Q: Two sequences set the scene. The target is a DUF1320 domain-containing protein from Marinilabiliales, perhaps one domain of it.
Target: MEFLTDTDLKGSISTKVLTSLRGADDVNLNEAEQLAISELATLRGRFDIDSELKQAGTSRSPEMVRMMVAITVYYLYNTVIDDEIPERISDNYSKEIKDIRAIASGKMYSTIKALTAADGTSKSKFRSGGDAPRDNHIF
The binder is an antibody Fv, heavy chain then light chain, and it is the first baseline.
Starting binder: VH: QVQLQESGPGLVKPSETLSLTCTVSGGSISPHRWSWIRQPPGKGLEWIGYILGNTIAYYNPSLKSRVTISVDTSKKQFSLKLSSVTAADTAVYYCARNRKGTSISGFDIWGQGTMVTVSS VL: QSALTQPASVSGSPGQSITISCTGTSSDVGYFNYVSWYQQHPGKAPKFMIYDTSKRPSGVSNRFSGSKSGNTASLTISGLQAEDEADYYCSSRISSTTLAFGGGTKLTVL

This is the structural model for those sequences.
Amino acid sequence: MEFLTDTDLKGSISTKVLTSLRGADDVNLNEAEQLAISELATLRGRFDIDSELKQAGTSRSPEMVRMMVAITVYYLYNTVIDDEIPERISDNYSKEIKDIRAIASGKMYSTIKALTAADGTSKSKFRSGGDAPRDNHIF
Amino acid sequence: QVQLQESGPGLVKPSETLSLTCTVSGGSISPHRWSWIRQPPGKGLEWIGYILGNTIAYYNPSLKSRVTISVDTSKKQFSLKLSSVTAADTAVYYCARNRKGTSISGFDIWGQGTMVTVSS
Amino acid sequence: QSALTQPASVSGSPGQSITISCTGTSSDVGYFNYVSWYQQHPGKAPKFMIYDTSKRPSGVSNRFSGSKSGNTASLTISGLQAEDEADYYCSSRISSTTLAFGGGTKLTVL
């Protein structure tokens, strides 16, 4: 895996399940993580997702790890088995997708590092109607 | 019901780039795997590569330096580009969906195939 | 040369059972675990006949069966019929990132 570790996944699925689904040379697990990374695409315009994905260990955003675990485990099930995905796994995925949408639209705060514009201004700048209370929204 | 249709030029000049598109109807591109497969006249099937949704692609090592597979999610299409073609690239080209499961080498849905001839 | 070896041809008479083999090149890796089979009549796209070594897609006759022993998978056609005359291909994963077809087998019904 590029970002996650087995330890990150243990809180979400048992070691038995992980072993049965991960595939030869972790191919299924690595592909599931790639699909999870693709779900972060809506955040790339406002947040430095690529820098955050390069972090390791305790340097990683806990928010990023939480989202990536839930989405990766969902895709591990969804791409490997023909049966119904456990409700807990689907519910966790749906929650993180809703959070990603809320973060992308500016409706929810995120601790993920915002992108900085090439001219040094924050790409998170956004001004709402009426008075202009903030210029620091990612666009 | 998912269906696949290949489209593109039937004739390509040597040294140019072969470019084909597969249109997916009745389903979504992600999170499925989508393959290109070819068959020279009178010869066997050759797997060219697959792409996983709009993410990573894997290619047959014998073609890897010349091949690119890409996706247009909004058009529900995936495409093949094969550069620097020669007469050896003359074949019927198929698009196919890889089956879900622990084995992805099963191609459960096929296009009808399109003949591409490399000739001056 | 394909990474999966099939006989170039096999033949049988109507009503007989025949077997087509597909042999992988490496027995020490977990890649040749699940094999698929395809039937191809002249001028047509391949038809998906067997997946995951022994499972049949909906609409495929139970005359077609698949099995695997060691590094060799087998397609068996029982009660051979004239319409079974076709080319047959196996496919499998051969590394973590590479899929392959066998070279193909021409089945002749005598």
């Amino acid at each position: 895996m590029e970002f996650l570790t087995d330890t990150d996944l243990k809180g979400s699925i048992s070691t038995k399940v992980l072993t049965s689904l991960r595939g030869a040379d972790d191919v299924n697990l690595n592909e599931a993580e790639q699909l999870a990374i693709s779900e972060l695409a809506t955040l790339r315009g406002r947040f430095d997702i690529d820098s955050e994905l390069k972090q390791a260990g305790t340097s990683r955003s806990p928010e990023m790890v939480r989202m990536m675990v839930a989405i990766t485990v969902y895709y591990l099930y969804n791409t490997v088995i023909d049966d119904e995905i456990p409700e807990r796994i689907s519910d966790n995925y749906s929650k993180e997708i809703k959070d990603i949408r809320a973060i992308a639209s500016g409706k929810m705060y995120s601790t993920i590092k915002a992108l900085t514009a090439a001219d040094g201004t924050s790409k998170s700048k956004f001004r709402s109607g009426g008075d202009a209370p903030r210029d620091n929204h990612i666009f | 019901q998912v269906q696949l249709q290949e489209s593109g030029p039937g004739l390509v000049k040597p040294s140019e780039t072969l470019s084909l598109t597969c249109t997916v109807s009745g389903g979504s591109i992600s999170p499925h795997r989508w393959s290109w497969i070819r068959q020279p006249p009178g010869k066997g099937l050759e797997w060219i590569g697959y792409i996983l949704g709009n993410t990573i692609a894997y290619y047959n090592p014998s073609l890897k330096s010349r091949v690119t597979i890409s996706v247009d999610t909004s058009k529900k299409q995936f495409s093949l580009k094969l550069s620097s073609v020669t007469a050896a690239d003359t074949a019927v080209y198929y698009c196919a969906r890889n089956r879900k499961g622990t084995s992805i080498s099963g191609f459960d849905i096929w296009g009808q195939g399109t003949m591409v001839t490399v000739s001056s | 040369q394909s990474a999966l070896t099939q006989p170039a041809s096999v033949s049988g008479s109507p009503g007989q059972s025949i077997t087509i083999s597909c042999t992988g090149t490496s027995s020490d890796v977990g890649y040749f675990n699940y094999v698929s089979w395809y039937q191809q009549h002249p001028g047509k796209a391949p038809k998906f006949m067997i997946y995951d070594t022994s499972k049949r897609p909906s609409g495929v006759s139970n005359r077609f069966s698949g099995s695997k022993s060691g590094n060799t998978a087998s397609l068996t056609i029982s009660g051979l019929q004239a319409e079974d005359e076709a080319d047959y291909y196996c496919s499998s994963r051969i590394s973590s990132t590479t899929l392959a077809f066998g070279g193909g087998t021409k089945l002749t019904v005598l």
Where on the target does it sit?

A: On helices around target Ser20 to Leu21, Val27 to Ser38 and Tyr75 to Val80, plus loops at Gly23 to Asp25 and Ile81 to Asp82. Structures and binding effects alike are calculated here, not measured. Residues are numbered straight along each chain. In the starting model, heavy-chain Arg33 forms a salt bridge with target Glu31, heavy-chain Arg99 forms one with target Asp82, and light-chain Tyr31 hydrogen-bonds to target Asp25.

Q: Does the binder bind the target better with heavy-chain Pro31 to Lys, Tyr58 to Leu and Gly101 to Trp?

A: No, far worse by prediction, so the baseline stays. Pro31 (CDR-H1) packs against target Leu35 and Tyr75, Tyr58 (CDR-H2) against Glu31, and Gly101 (CDR-H3) pairs backbone to backbone with Thr79. The mutant's placement is too uncertain to read new contacts. Perhaps bulky Trp doesn't fit where glycine has no side chain, but the three substitutions aren't separated.

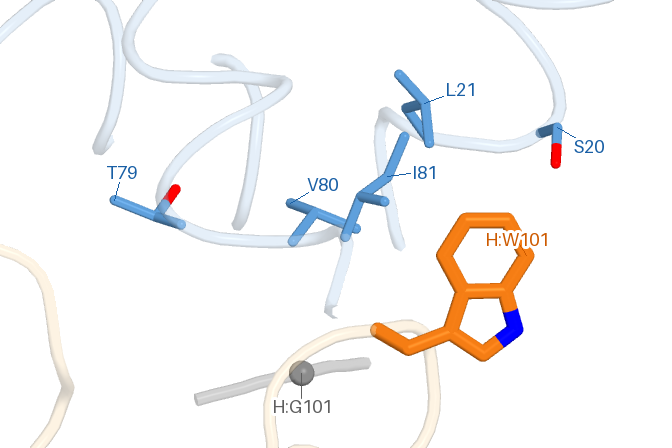
Heavy-chain Gly101 to Trp, old side chain gray and new one orange, with target Ser20, Leu21, Thr79, Val80 and Ile81 in blue. Dashes in these pictures mark polar contacts in a single prediction; a bond that most other predictions lack is treated as absent in the text.

Q: Could you give me your verdict on heavy-chain Tyr50 to Ile with Asn54 to Ser: a help, a hindrance, or neither for binding?

A: A large hindrance, the model predicts; the baseline is kept. Both sit in CDR-H2. Tyr50 hydrogen-bonds to target Glu31, while Asn54 has no steady contact. The mutant can't be placed reliably. A likely factor is that Ile has no polar group to offer Glu31.

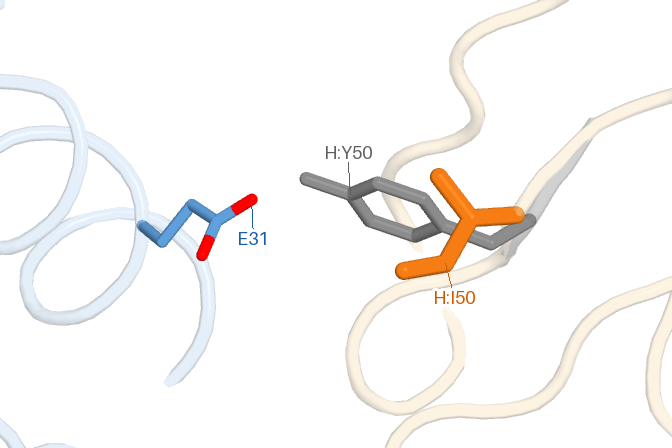
Heavy-chain Tyr50 to Ile, laid onto the earlier design's pose, with target Glu31.

Q: What does heavy-chain Leu52 to Gly, paired with light-chain Gly30 to Gln, do to binding?

A: It is predicted to weaken binding greatly, and the baseline is unchanged. Leu52 (CDR-H2) packs on target Glu31 and Leu35; light-chain Gly30 (CDR-L1) touches nothing steadily. No dependable arrangement emerges for the mutant. Glycine has no side chain to cover Leu35, which may be part of the loss.

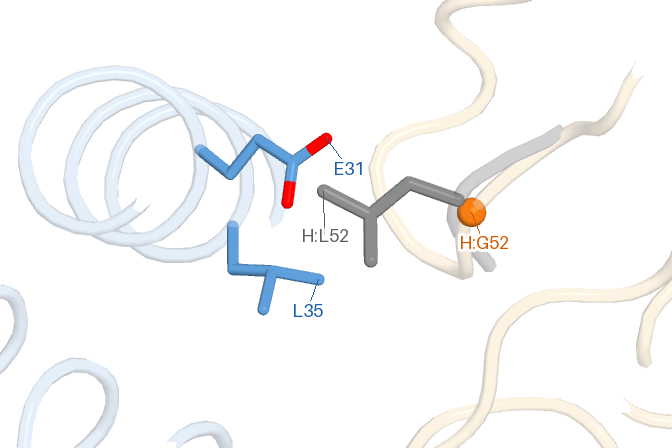
Heavy-chain Leu52 to Gly, laid onto the earlier design's pose, with target Glu31 and Leu35.

Q: True or false: heavy-chain Leu52 to Gln, Tyr58 to Pro and Gly101 to Lys, with light-chain Arg93 to Tyr, would boost the binder's affinity for the target.

A: False; predicted affinity goes down, by a lot, and the baseline holds its place. Leu52 and Tyr58 both pack on target Glu31, Leu52 also on Leu35, and Gly101 pairs with the Thr79 backbone. Light-chain Arg93 (CDR-L3) only grazes Val27. The mutant's contacts can't be trusted. Polar Gln is probably a poorer match for Leu35, though any of the four could matter.

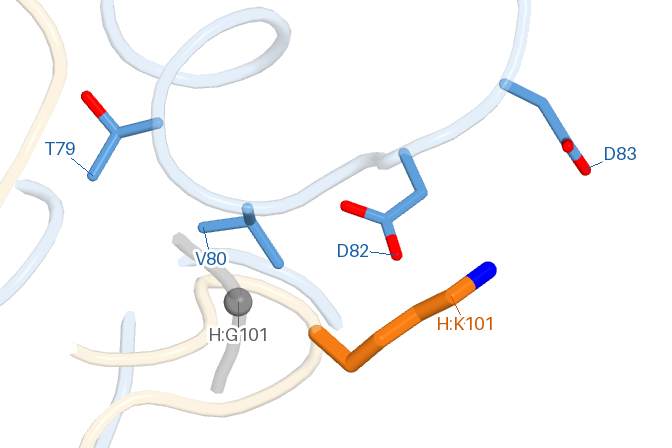
Heavy-chain Gly101 to Lys, with target Thr79, Val80, Asp82 and Asp83.

Q: Judge the mutant with heavy-chain Ser30 to Ala, Tyr50 to Phe, Leu52 to Lys and Thr55 to Asn: does binding to the target drop?

A: Yes, it drops sharply in the prediction, and the baseline remains. Ser30 (CDR-H1) brushes target Leu35, Tyr50 hydrogen-bonds to Glu31, Leu52 packs on Glu31 and Leu35, and Thr55 (CDR-H2) packs on Gln34. The new positions are unclear. Phe keeps the ring but lacks the hydroxyl, so losing the Glu31 hydrogen bond may contribute.

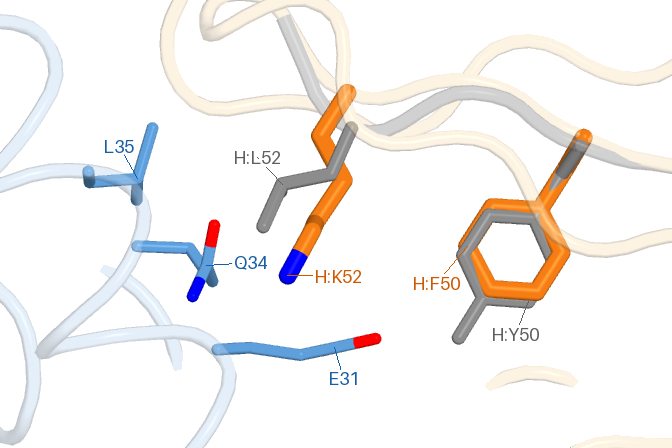
Heavy-chain Leu52 to Lys and Tyr50 to Phe, laid onto the earlier design's pose, with target Glu31, Gln34 and Leu35.

Q: Does the binder bind the target better with heavy-chain Tyr58 to Arg and light-chain Ile94 to Thr?

A: Yes, better, according to the prediction, and this mutant becomes the baseline. Tyr58 packs on target Glu31; Arg58 forms a salt bridge with it. Light-chain position 94 (CDR-L3) has no steady contact before or after. Opposite charges plausibly explain the gain, although the two substitutions come together.

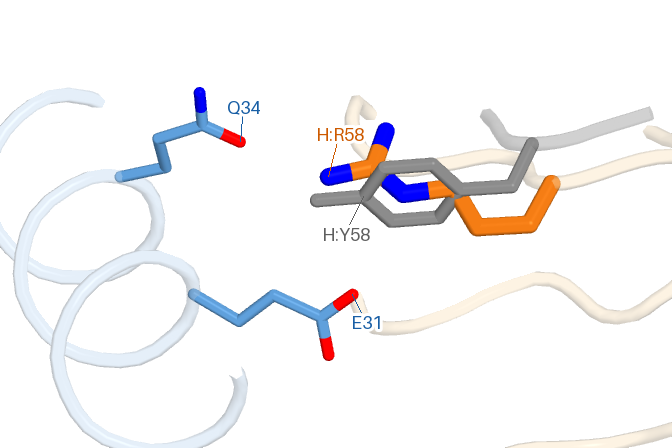
Heavy-chain Tyr58 to Arg, with target Glu31 and Gln34.

Q: Could you give a verdict on heavy-chain Pro31 to Asn with Gly106 to Ala: help, hindrance, or neither?

A: A hindrance, and a large one by prediction; the Arg58 baseline stays. In that baseline's model Pro31 packs on target Asn78, and Asn31 does the same. Position 106 (CDR-H3) touches nothing steadily either way, and light-chain Arg93 even gains packing on Asp25. The contacts don't explain the loss.

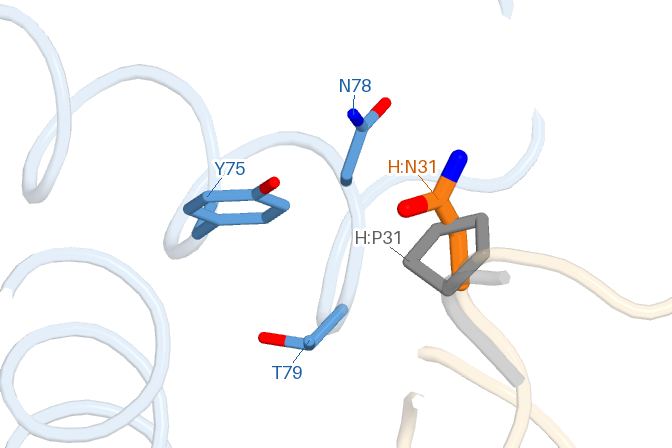
Heavy-chain Pro31 to Asn, with target Tyr75, Asn78 and Thr79.

Q: What do heavy-chain Tyr50 to Arg and Thr102 to Val do to binding?

A: They weaken it severely in the prediction, so the baseline is retained. Tyr50 both packs on and hydrogen-bonds to target Glu31. Thr102 (CDR-H3) lies lightly against Ser20, Gly23, Asn28 and Val80. The mutant has no trustworthy pose. Arg has the charge to attract Glu31 but not Tyr's aromatic ring, which may matter here.

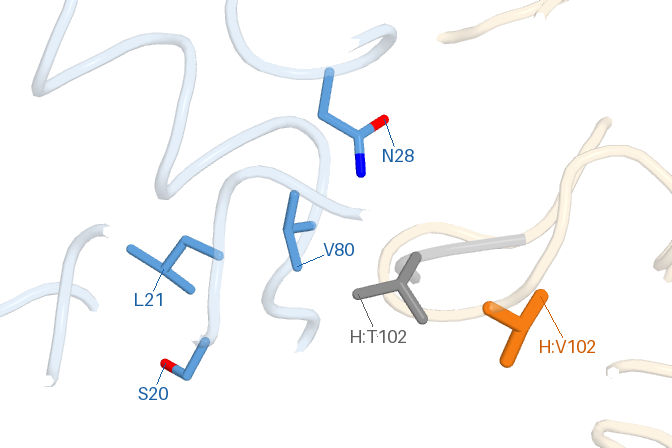
Heavy-chain Thr102 to Val, laid onto the earlier design's pose, with target Ser20, Leu21, Asn28 and Val80.

Q: True or false: heavy-chain Thr55 to Asp, Ile56 to Thr and Gly101 to Lys, plus light-chain Ser95 to Leu, would boost affinity.

A: False; affinity is predicted to fall far, and the baseline doesn't move. Thr55 packs on target Ser38, Ile56 (CDR-H2) packs on Glu31, Gln34 and Leu35, and Gly101 pairs with the Val80 backbone. Light-chain Ser95 (CDR-L3) has no steady contact. The mutant's interface is unresolved. Thr is smaller and more polar than Ile, so it may cover Leu35 less well.

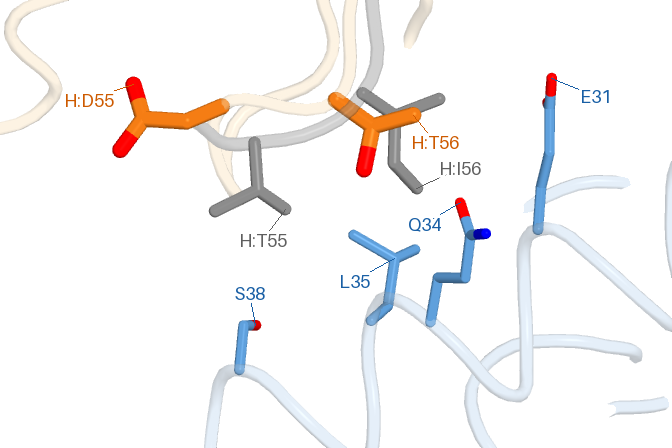
Heavy-chain Ile56 to Thr and Thr55 to Asp, laid onto the earlier design's pose, with target Glu31, Gln34, Leu35 and Ser38.

Q: Judge heavy-chain Tyr50 to Phe with Thr102 to Ser: does binding drop?

A: Yes, steeply, as predicted, and the baseline is kept. Tyr50 packs on and hydrogen-bonds to target Glu31; Thr102 makes only light contact with Ser20, Gly23, Asn28 and Val80. The mutant's own contacts are uncertain. The hydroxyl missing from Phe is a reasonable suspect, but Ser102 can't be ruled out.

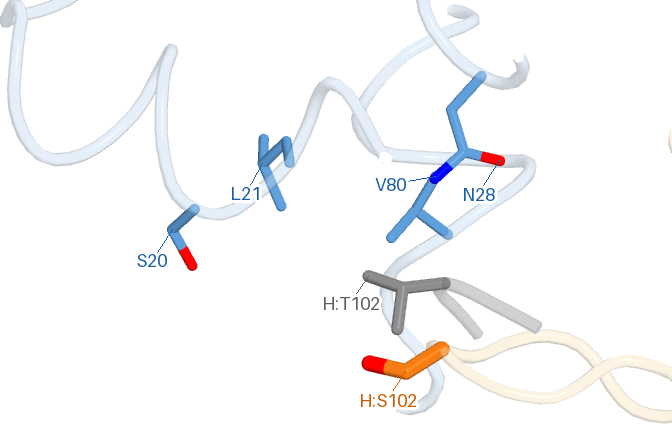
Heavy-chain Thr102 to Ser, with target Ser20, Leu21, Asn28 and Val80.

Q: Does the binder bind better with heavy-chain Tyr50 to Leu and light-chain Tyr31 to Glu and Ser95 to Asp?

A: No, much worse in the model's estimate; the baseline stands. Heavy-chain Tyr50 serves target Glu31, and light-chain Tyr31 (CDR-L1) hydrogen-bonds to Asp25. Light-chain Ser95 has no steady partner. Where the new side chains settle is unclear. Glu31 on the light chain would bring negative charge towards the target's negative Asp25, a probable handicap.

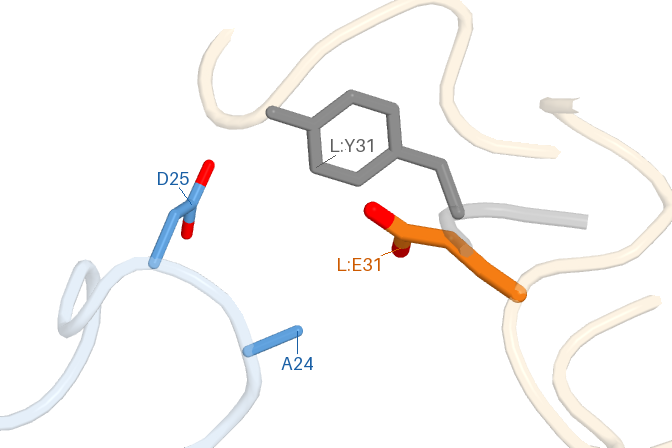
Light-chain Tyr31 to Glu, laid onto the earlier design's pose, with target Ala24 and Asp25.

Q: What's your verdict on heavy-chain Ile56 to Val with light-chain Thr53 to Val: help, hindrance, or neither?

A: A help, the prediction says, and the mutant is the new baseline. Val56 packs on the same target residues as Ile56: Glu31, Gln34 and Leu35. Light-chain position 53 (CDR-L2) has no steady contact before or after. Val keeps the greasy character in a slightly smaller form, but the contacts don't show where the gain comes from.

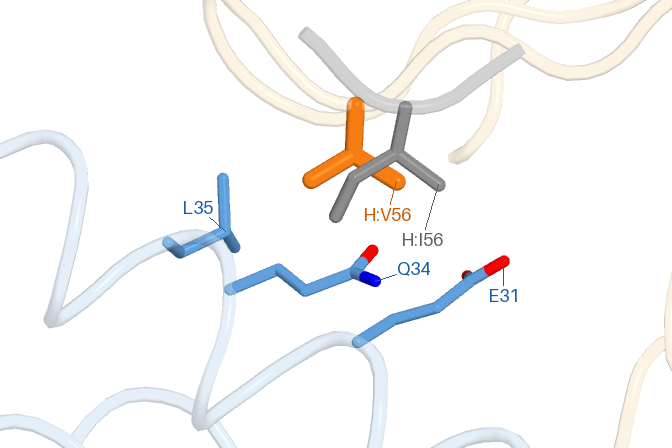
Heavy-chain Ile56 to Val, with target Glu31, Gln34 and Leu35.

Q: What does this set do to binding: heavy-chain Pro31 to Asn, Thr102 to Pro and Ser103 to Asn, with light-chain Gly30 to Lys?

A: It strengthens predicted binding, and all four carry forward in the new baseline. Asn31 still packs on target Asn78, and the backbone of residue 102 still hydrogen-bonds to Asn28. Heavy-chain 103 (CDR-H3) and light-chain 30 show no steady contact before or after, while heavy-chain Leu52 loses its packing on Glu31. The listed contacts don't account for the gain. Asn31 also appears in an earlier losing mutant, so its own effect is open.

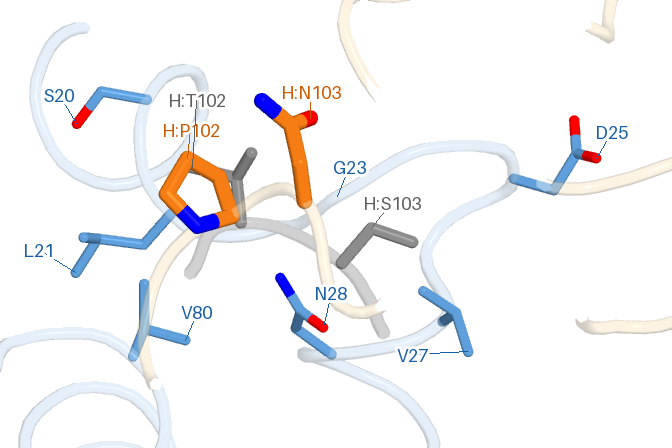
Heavy-chain Thr102 to Pro and Ser103 to Asn, with target Ser20, Leu21, Gly23, Asp25, Val27, Asn28 and Val80.

Q: True or false: heavy-chain Leu52 to Ile and Arg58 to Gln, with light-chain Tyr34 to Phe, would boost affinity.

A: False; predicted affinity goes down heavily, and the baseline survives. Ile52 packs on target Leu35 and Thr79 just as Leu52 does, and light-chain Phe34 (CDR-L1) gains packing on Ala24. But Arg58's salt bridge with Glu31 shrinks to a faint touch from Gln58. Gln is uncharged, so that lost attraction is the likeliest cause.

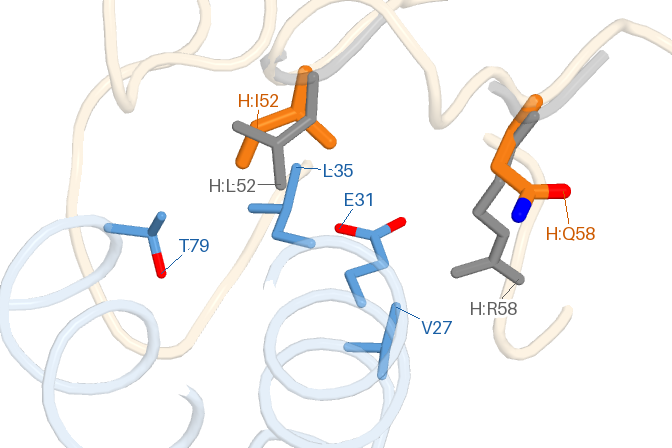
Heavy-chain Leu52 to Ile and Arg58 to Gln, with target Val27, Glu31, Leu35 and Thr79.

Q: Judge the mutant with heavy-chain Thr55 to Val, Asn98 to Ile and Ile104 to Ser: does binding drop?

A: No, it climbs in the prediction, and this becomes the baseline. Val55 keeps packing on target Ser38, and position 98 (CDR-H3) has no steady contact either way. Ile104 (CDR-H3) barely meets Val27 and Asn28, whereas Ser104 hydrogen-bonds to Asn28. Heavy-chain Arg33 also gains a hydrogen bond to the Thr79 backbone, and light-chain Lys30 packs on Ala24. Polar Ser beside polar Asn28 may help, but the credit is shared.

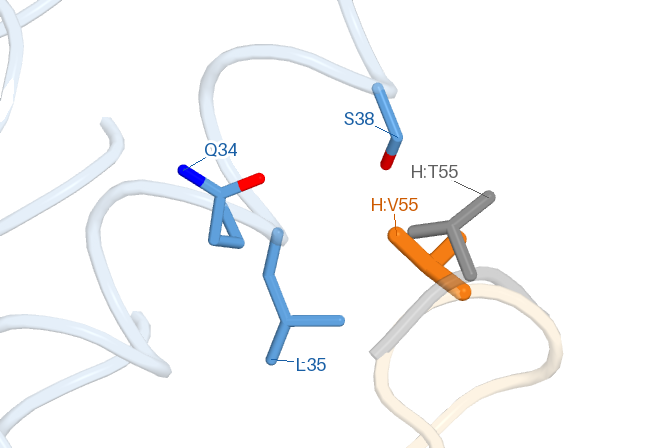
Heavy-chain Thr55 to Val, with target Gln34, Leu35 and Ser38.

Q: Does the binder bind better with heavy-chain Arg33 to Leu, Gly101 to Lys and Asn103 to Asp, and light-chain Tyr31 to Ile?

A: No, far worse by prediction; the baseline remains. Arg33 (CDR-H1) holds target Glu31 by a salt bridge, Gly101 bonds through its backbone to Asn28 and Val80, Asn103 hydrogen-bonds to the Ala24 backbone, and light-chain Tyr31 hydrogen-bonds to Asp25. The mutant's pose is unreliable. Leu has no charge for Glu31, which probably hurts, though four substitutions are mixed.

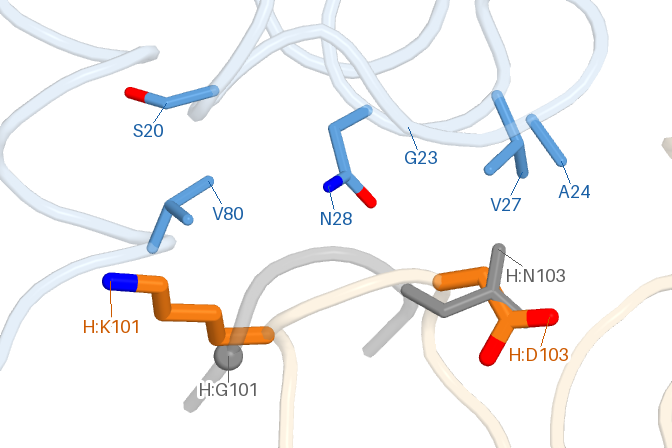
Heavy-chain Gly101 to Lys and Asn103 to Asp, with target Ser20, Gly23, Ala24, Val27, Asn28 and Val80.

Q: And your verdict on heavy-chain Tyr50 to His, Gly101 to Asn and Pro102 to Ser, with light-chain Ser96 to Met?

A: A hindrance, predicted to be large, so the baseline is untouched. Tyr50 packs on and hydrogen-bonds to target Glu31, while Gly101 and Pro102 bond to Asn28 through their backbones. Light-chain Ser96 (CDR-L3) only skims Asp25, Val27 and Glu31. No clear pose replaces these. Asn puts a side chain where glycine has none, one possible problem among four.

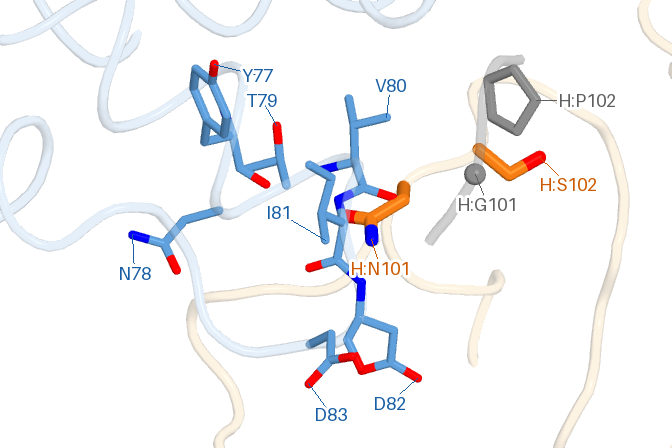
Heavy-chain Gly101 to Asn and Pro102 to Ser, laid onto the earlier design's pose, with target Tyr77, Asn78, Thr79, Val80, Ile81, Asp82 and Asp83.

Q: Which design ends up best?

A: The baseline from the Val55, Ile98 and Ser104 mutant, predicted to bind far better than the start.
Final binder: VH: QVQLQESGPGLVKPSETLSLTCTVSGGSISNHRWSWIRQPPGKGLEWIGYILGNVVARYNPSLKSRVTISVDTSKKQFSLKLSSVTAADTAVYYCARIRKGPNSSGFDIWGQGTMVTVSS VL: QSALTQPASVSGSPGQSITISCTGTSSDVKYFNYVSWYQQHPGKAPKFMIYDVSKRPSGVSNRFSGSKSGNTASLTISGLQAEDEADYYCSSRTSSTTLAFGGGTKLTVL

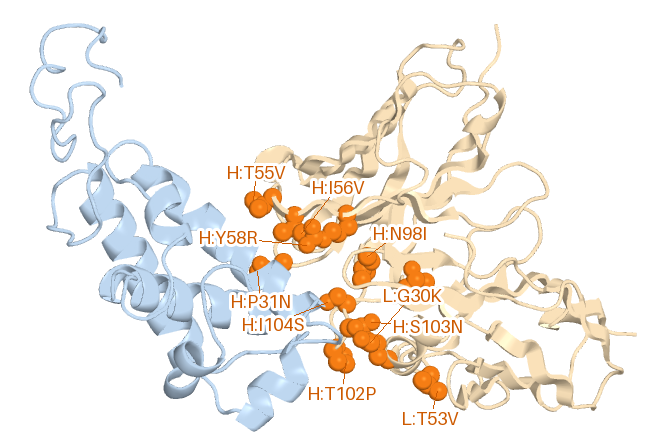
The whole final complex, target pale blue and binder pale orange, with side chains that differ from the start as orange spheres.

Q: So what does this target want from a binder?

A: The predictions favor positive charge around target Glu31: heavy-chain Arg33 and Arg58 both form salt bridges with it. They also favor Tyr at heavy-chain 50; Ile, Phe, Arg, Leu and His all appear there only in losing mutants, always with other substitutions. Keep Leu at 52, since Gly, Gln, Lys and Ile fare no better in their mixed sets, and a compact greasy residue such as Val at 56.

In CDR-H3, keep Gly101, whose backbone meets Asn28 and Val80; Trp, Lys and Asn all sit in losing sets. Pro102, Asn103 and Ser104 suit the final model, though none is tested alone. On the light chain, Tyr31 and Lys30 both engage Asp25, and Lys30 adds a salt bridge. Avoid negative charge near Asp25, and avoid trading away Glu31's partners. Most of these lessons rest on combined substitutions, so testing them singly would sharpen them.